Our target today is a bacterial UPF0033 domain-containing protein, and the binder is a nanobody, a single antibody domain that grips with its loops. Here are the two chains, each numbered straight through from its first residue rather than by an antibody scheme.

Target: MSSQVIEIDCRGLLCPEPVIRVRKVLEQIEKGTVVAFVDAGAPKENVSRMAKSMGYYVEIEQIEDGFKITIKK
Starting nanobody: QVQLVESGGGLVQAGGSLRLSCAASGSDSDYYGDGWYRQAPGKQRELVATIDKYGHTRYADSVKGRFTISRDNAKNTVYLQMNSLKPEDTAVYYCRHREREGPVLISYWGQGTQVTVSS

Structure prediction before any mutation:
Amino acid sequence: MSSQVIEIDCRGLLCPEPVIRVRKVLEQIEKGTVVAFVDAGAPKENVSRMAKSMGYYVEIEQIEDGFKITIKK
Amino acid sequence: QVQLVESGGGLVQAGGSLRLSCAASGSDSDYYGDGWYRQAPGKQRELVATIDKYGHTRYADSVKGRFTISRDNAKNTVYLQMNSLKPEDTAVYYCRHREREGPVLISYWGQGTQVTVSS
């Protein structure tokens, strides 16, 4: 798998910014891993749902100040 | 899309020097800063050095006076000059390049380059 990891820190952002920003990055990559950080359940669900609809695998980990969402094909 | 090319690693004798390079291409967002991190087997990744968009630098205590981070803005390239190398510096070194795009901070990580310091 590709060597590059891209992290996007969306903590503190209001809906719909986390989905918009993560989708933009996903539309620009062909390979690699995107990791998004969010601080609430709604953005966690919305980002996950959007990424899955684009054909990505999604893993979610709860962390101290929110959620870490790992997105890859 | 930003792509990173890391180079400069390898095997060197203790007391020697190496210079790591990390060139970023495809940037279309505002530069925020660069950093070098390292990870030895069985250990967590640790900060080595950072440089921000204003040129302010920070160093881990274990490398102060021996390592120097610098940046060529025209080439969008960050360097780590590593002098007086010790076996304890043996690790995989990772470049982290950061850009701000609107309200988000985006970090790009290199694939890593091995540095091995023999006694």

Structures and outcomes alike are computed: each effect on binding I describe comes from a structure prediction model, not from a laboratory test.

So how does the starting design sit? Nearly everything runs through CDR3, the nanobody's third and longest binding loop. Its backbone lies along a strand of the target: binder Leu105 pairs with target Asp9, Ser107 with Glu7, and Trp109, just past the loop, with Val5. Around that spine, Pro103 rests on target Leu13 and Arg21, Val104 on Ile8 and Arg21, and Tyr108 on Ile6. Trp109 also covers Val5 and Glu7 and hydrogen-bonds to Glu7. At one edge, binder Glu101 forms a salt bridge with target Lys24; at another, the backbone of framework residue Val2 hydrogen-bonds to Gln4.

We now change residues and compare each mutant with the current lead. Try guessing each result before I give it.

### Mutant 1: V104Y

We begin in CDR3, where the small, greasy Val104 sits against target Ile8 and Arg21. The mutation puts a large aromatic tyrosine there.

The modelled interface deteriorates badly, and the starting design remains the current lead. The model no longer settles on a reliable pose, so there are no new contacts to read. Probably the bulk of tyrosine is too much for a spot that held a compact valine.

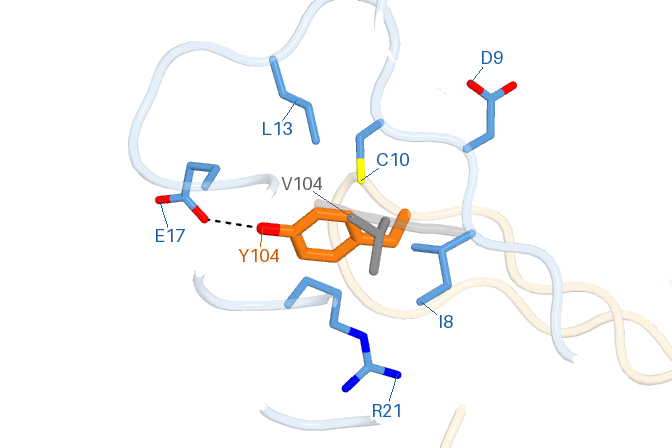
Close-up of V104Y, with the old side chain in gray, the new one in orange and target residues including Ile8, Leu13 and Arg21 in blue. Each close-up shows one of several predicted models, with close polar atoms joined by dashes; a bond that most other predictions lack is treated as absent in the text.

### Mutant 2: L105F + Y108N

Leu105 contributes its backbone pairing with target Asp9, while Tyr108 lays its ring on Ile6. Here the first becomes phenylalanine and the second asparagine.

This mutant ranks lower, so the lead is unchanged. Phe105 keeps the backbone pairing. Asn108 hydrogen-bonds to target Gln4 but no longer covers Ile6, and binder Gln111 now touches Ser2. Trading an aromatic ring for a small polar group beside a greasy isoleucine is a plausible cost, though the pair of mutations can't be separated.

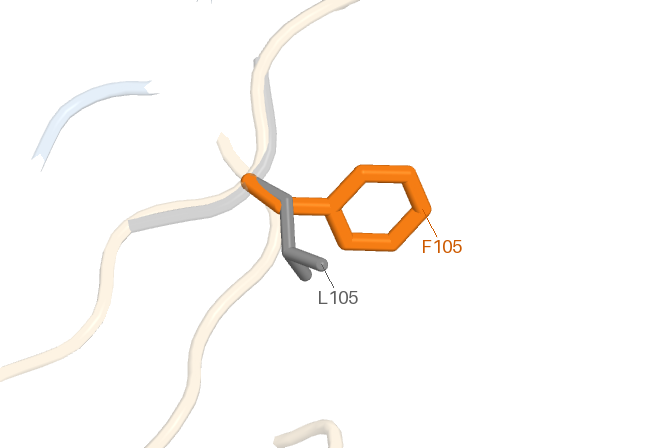
Close-up of L105F, where no target residue is close enough to be drawn.

### Mutant 3: P103R

Pro103 rests on target Leu13 and Arg21. Arginine replaces it, bringing length and positive charge.

Predicted affinity falls, and we stay with the starting design. Yet the new residue is busy: Arg103 pairs through its backbone with Asp9, lies against Asp9 and Leu13, and uses its side chain to hydrogen-bond to the backbone of Arg11. The whole pose shifts. Binder Arg98 gains a salt bridge with Glu7, while Glu101 loses its bridge to Lys24 and Val2 its bond to Gln4. The contacts alone don't explain the lower rank; more of them is evidently not always better.

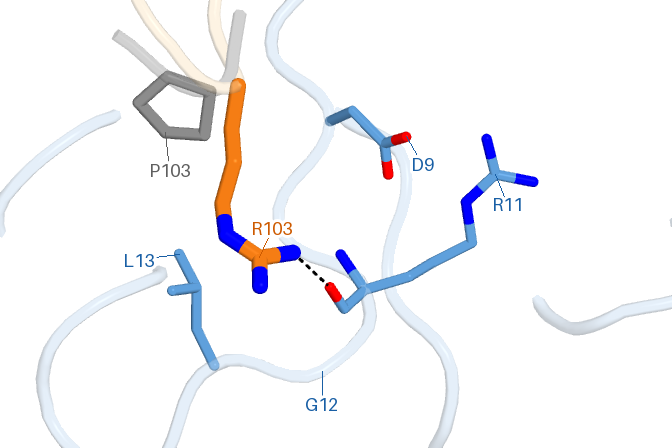
Close-up of P103R, with the old binder laid onto the new pose and target residues Asp9, Arg11, Gly12 and Leu13 drawn.

### Mutant 4: G102Q + S107P

Gly102 merely grazes target Arg21. Ser107 matters more, since its backbone pairs with Glu7. The mutations are glutamine at 102 and proline at 107.

The double mutant is a far poorer predicted binder, and the lead holds. No dependable pose emerges. Proline has no backbone N-H to offer a hydrogen bond, which may well disturb the pairing at 107, but Gln102 could share the blame.

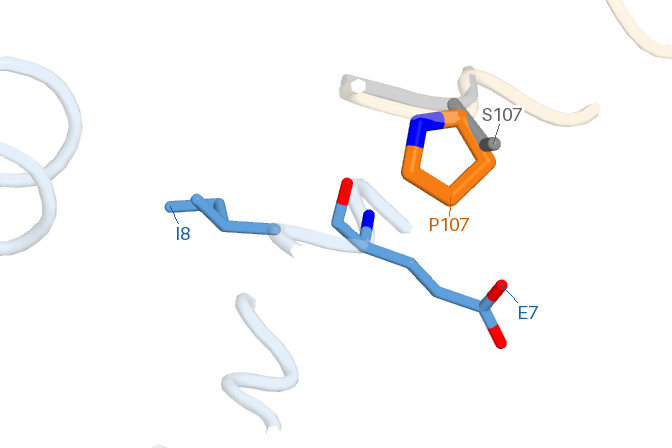
Close-up of S107P, laid onto the earlier design's pose, with target residues Glu7 and Ile8 drawn.

### Mutant 5: P103Y + S107W

The same two neighborhoods come up again: Pro103 on target Leu13 and Arg21, and Ser107 paired with Glu7. This time both receive large aromatics, tyrosine and tryptophan.

Together they are predicted to be very harmful, so the starting design still leads. Once more the model can't place the binder with confidence. Two bulky rings replacing two compact residues may simply crowd the loop; which one does more damage, we can't tell.

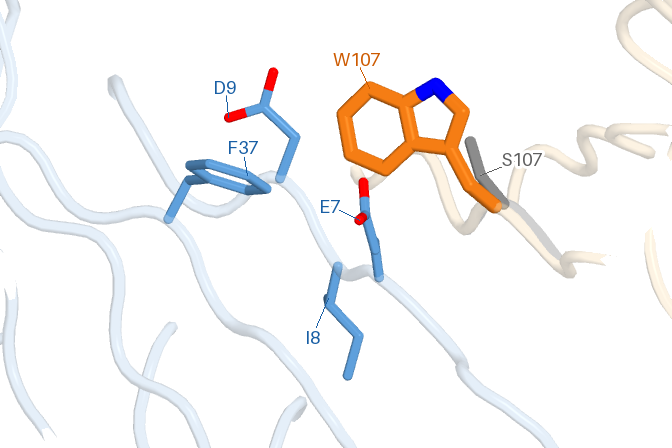
Close-up of S107W, with target residues Glu7, Ile8, Asp9 and Phe37 drawn.

### Mutant 6: L105R

Back to Leu105, which pairs with target Asp9 through its backbone while its side chain adds no recorded contact. The mutation is a single one, to arginine.

The modelled interface improves, and L105R becomes the current lead. Arg105 keeps the backbone pairing and now lies against Asp9 as well. Binder Arg96 picks up a salt bridge with Glu7, while Glu101 no longer rests on Lys24 and Val104 lets go of Ile8. The likely reason is charge: a positive side chain suits an acidic neighbor better than a greasy one does.

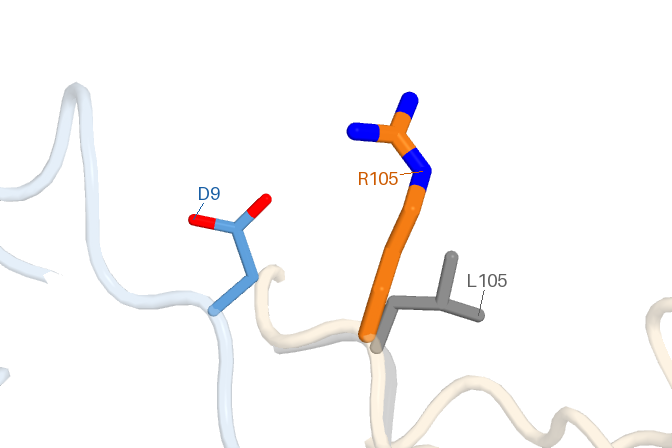
Close-up of L105R beside target residue Asp9.

### Mutant 7: R96Y + R105K

In this lead, Arg96 forms a salt bridge with target Glu7, and Arg105 both pairs with and lies against Asp9. Tyrosine goes in at 96, lysine at 105.

The result is a poorer predicted binder, and L105R stays in front. Tyr96 finds no steady partner on the target. Lys105 keeps the backbone pairing but loses the packing on Asp9. Losing the positive charge at 96, close to an acidic residue, probably hurts; the share due to lysine is unclear.

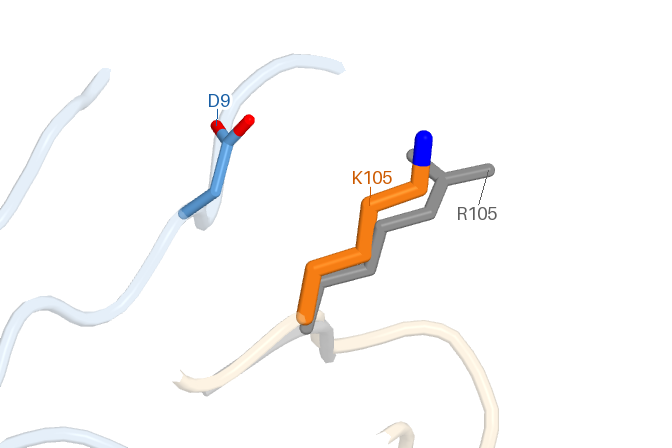
Close-up of R105K beside target residue Asp9.

### Mutant 8: H56K + I106F

His56, in the second binding loop, has no steady contact with the target. Ile106, in CDR3, only brushes Ile6 and Glu7. They become lysine and phenylalanine.

Predicted affinity rises, and both mutations are carried forward. Phe106 now packs against target Ile8, Ser107 settles on Glu7, and binder Gln1 hydrogen-bonds to Gln28, although Glu101 gives up its salt bridge with Lys24. Lys56 still touches nothing steadily. A larger greasy ring against isoleucine is the likelier source of the gain, but the two mutations are never tested apart.

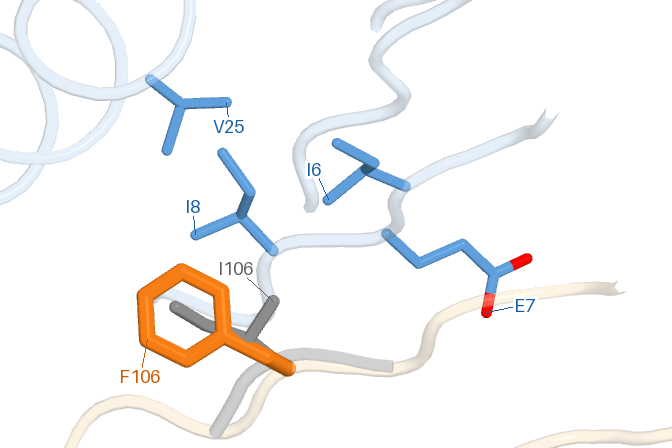
Close-up of I106F, with target residues Ile6, Glu7, Ile8 and Val25 drawn.

### Mutant 9: S107Y + Y108L

Ser107 pairs with and lies against target Glu7, and Tyr108 covers Ile6. The tyrosine now moves over, in effect: Tyr at 107, Leu at 108.

This mutant ranks much lower, and the lead doesn't move. Tyr107 preserves both contacts with Glu7, and Phe106 reaches Val25. Leu108, however, only skims Val5 and Ile6, and Gln1 loses Gln28. The weakened cover over Ile6 is a reasonable suspect, with Tyr107 not cleared.

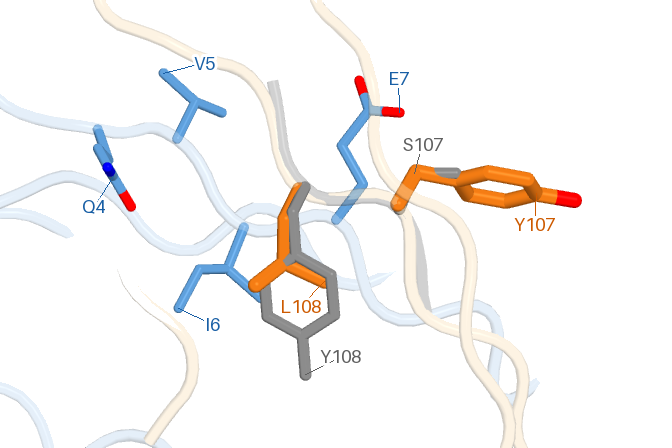
Close-up of S107Y + Y108L, with target residues Gln4, Val5, Ile6 and Glu7 drawn.

### Mutant 10: Y108K

Now position 108 by itself. Tyr108 still rests on target Ile6, and lysine takes its place.

The modelled interface deteriorates sharply, so Tyr108 stays. No trustworthy pose comes back. Lysine swaps an aromatic ring for a charged, flexible chain, a poor match for a greasy isoleucine.

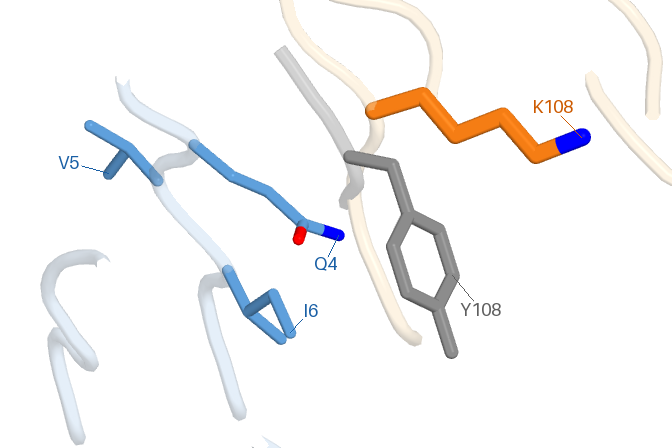
Close-up of Y108K, with target residues Gln4, Val5 and Ile6 drawn.

### Mutant 11: R96Y

We have met this mutation in a pair; here it stands alone. In the current lead, Arg96 comes only lightly near target Glu7.

It is predicted to be harmful, and arginine is kept. Tyr96 has no steady contact. Elsewhere there are gains, with Glu101 hydrogen-bonding to Arg21 through its backbone and Phe106 reaching Val25, but Trp109 loses its hydrogen bond to Glu7. Even without a firm salt bridge, a positive charge near Glu7 probably helps.

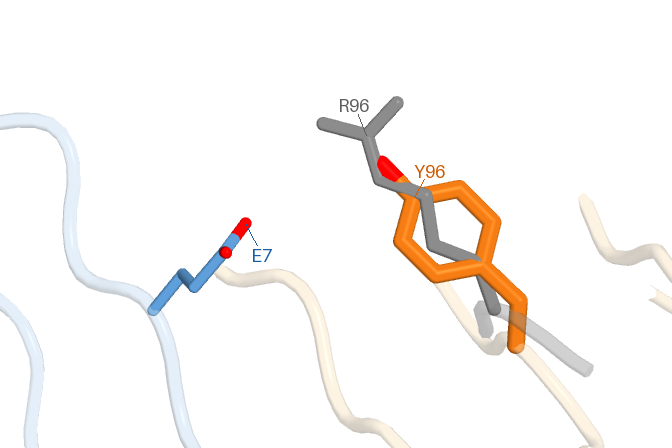
Close-up of R96Y beside target residue Glu7.

### Mutant 12: S29G + E101D

Ser29, in the first binding loop, has no steady contact. Glu101 now forms a salt bridge with target Arg21. The mutations are to glycine and to aspartate, which is one carbon shorter than glutamate but equally negative.

The pair ranks higher and becomes the current lead. Asp101 keeps the salt bridge and adds a backbone hydrogen bond to Arg21; Gly29 touches nothing steadily. Keeping the negative charge near Arg21 fits the result, but we can't say which mutation earns it.

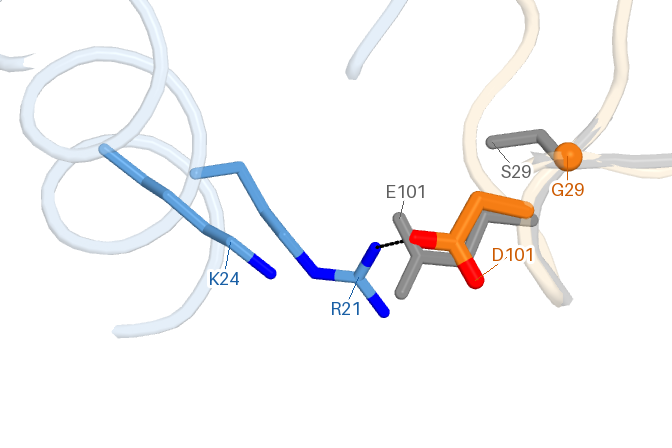
Close-up of S29G + E101D, with target residues Arg21 and Lys24 drawn.

### Mutant 13: F106I + Y108L

In this lead Phe106 packs against target Ile8 and Val25, and Tyr108 against Ile6. Both rings go, replaced by isoleucine and leucine.

We get a poorer predicted binder, and the lead is retained. Ile106 and Leu108 make only glancing contacts. Val104 returns to Ile8, but Gln1 lets go of Ile6 and Ser107 of Glu7. Less greasy surface is buried where the rings were, which probably accounts for some of the loss.

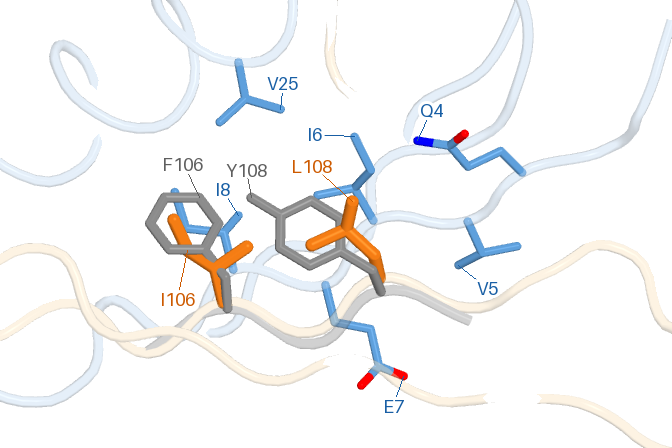
Close-up of F106I + Y108L, with target residues including Ile6, Ile8 and Val25 drawn.

### Mutant 14: Y108F

Tyr108 again, on target Ile6. Phenylalanine keeps the ring and drops only the hydroxyl.

The mutation is predicted to be harmless: the rank is about the same, and the lead keeps its tyrosine. Phe108 sits on Ile6 just as before. The ring seems to do the work here, not the hydroxyl.

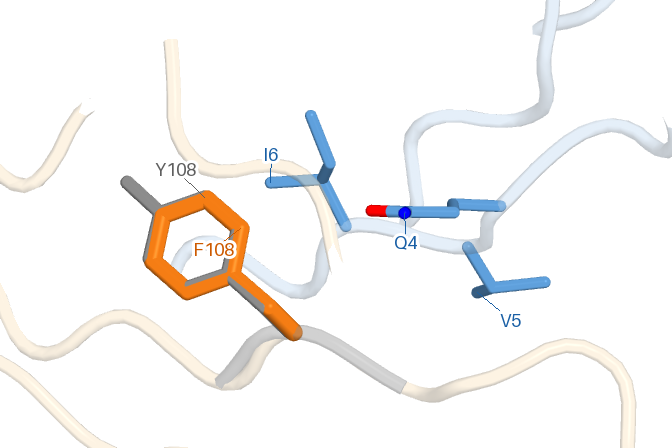
Close-up of Y108F, with target residues Gln4, Val5 and Ile6 drawn.

### Mutant 15: Y108L

One more at this position, with leucine alone replacing the tyrosine on target Ile6. It is greasy, but has no ring.

Predicted affinity falls steeply, and Tyr108 survives again. The model finds no pose worth trusting. Greasiness alone is apparently not enough; the flat aromatic surface seems to matter. Why this single mutation fares worse than the previous double one containing it, the contacts don't show.

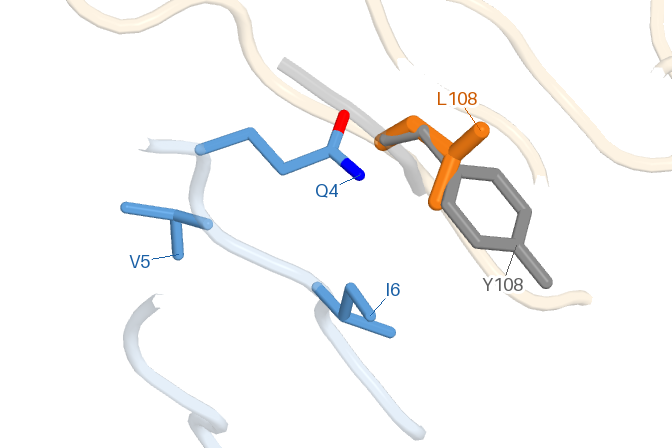
Close-up of Y108L, with target residues Gln4, Val5 and Ile6 drawn.

### Mutant 16: V104I + R105K

Val104 rests on target Arg21. Arg105 pairs with Asp9, lies against it and forms a salt bridge with it. Isoleucine and lysine are both conservative replacements.

Even so, the mutant ranks lower and isn't carried forward. Ile104 touches Leu13 as well as Arg21, and Arg96 regains a salt bridge with Glu7. But Lys105 retains only the backbone pairing, and Asp101 loses its backbone bond to Arg21. The reduced grip on Asp9 is a likely contributor, though Ile104 may matter too.

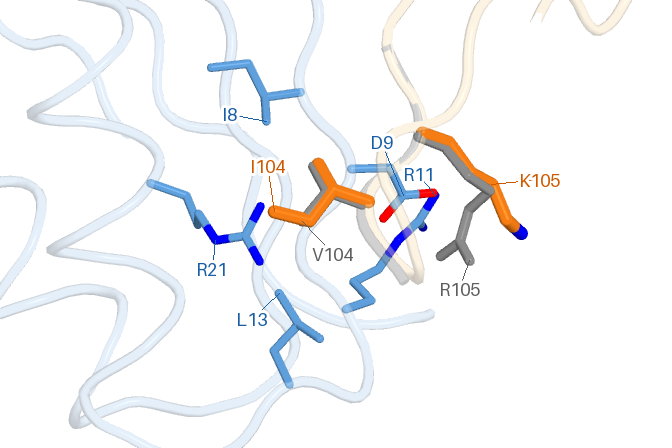
Close-up of V104I + R105K, with target residues Ile8, Asp9, Arg11, Leu13 and Arg21 drawn.

### The final design

The best design is therefore the lead from S29G + E101D, which also carries L105R, H56K and I106F. It ranks far higher than the starting nanobody, and its modelled interface is a confident one.

Final nanobody: QVQLVESGGGLVQAGGSLRLSCAASGSDGDYYGDGWYRQAPGKQRELVATIDKYGKTRYADSVKGRFTISRDNAKNTVYLQMNSLKPEDTAVYYCRHRERDGPVRFSYWGQGTQVTVSS

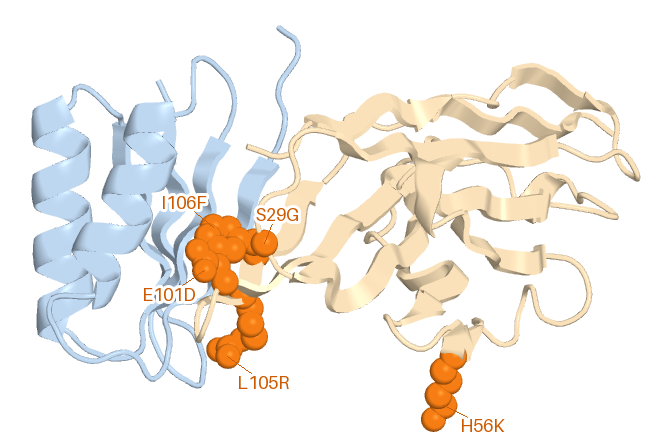
The whole final complex, with the target in pale blue, the binder in pale orange and the side chains that differ from the start as orange spheres.

### What this target wants from a binder

The predictions favor a CDR3 that runs along the target's strand, its backbone pairing with Asp9, Glu7 and Val5 through binder positions 105, 107 and 109.

Position 108 gives the clearest lesson: an aromatic ring over Ile6. Tyrosine and phenylalanine do equally well, while leucine and lysine are each badly harmful alone. At 105, arginine beats leucine beside Asp9; lysine appears only in losing pairs, so it is doubtful rather than excluded. At 96, arginine is favored over tyrosine near Glu7.

Phenylalanine at 106 looks useful against Ile8 and Val25, and a negative charge at 101 suits Arg21, but both arrived with a second mutation. Position 104 favors a compact valine over tyrosine, with isoleucine unresolved. Proline at 103 is preferred to arginine. Serine at 107 is the safe choice, since proline, tryptophan and tyrosine all failed there, though always in company.

What to avoid, then, is bulk at 104, loss of the ring at 108, and loss of positive charge facing the acidic residues Glu7 and Asp9.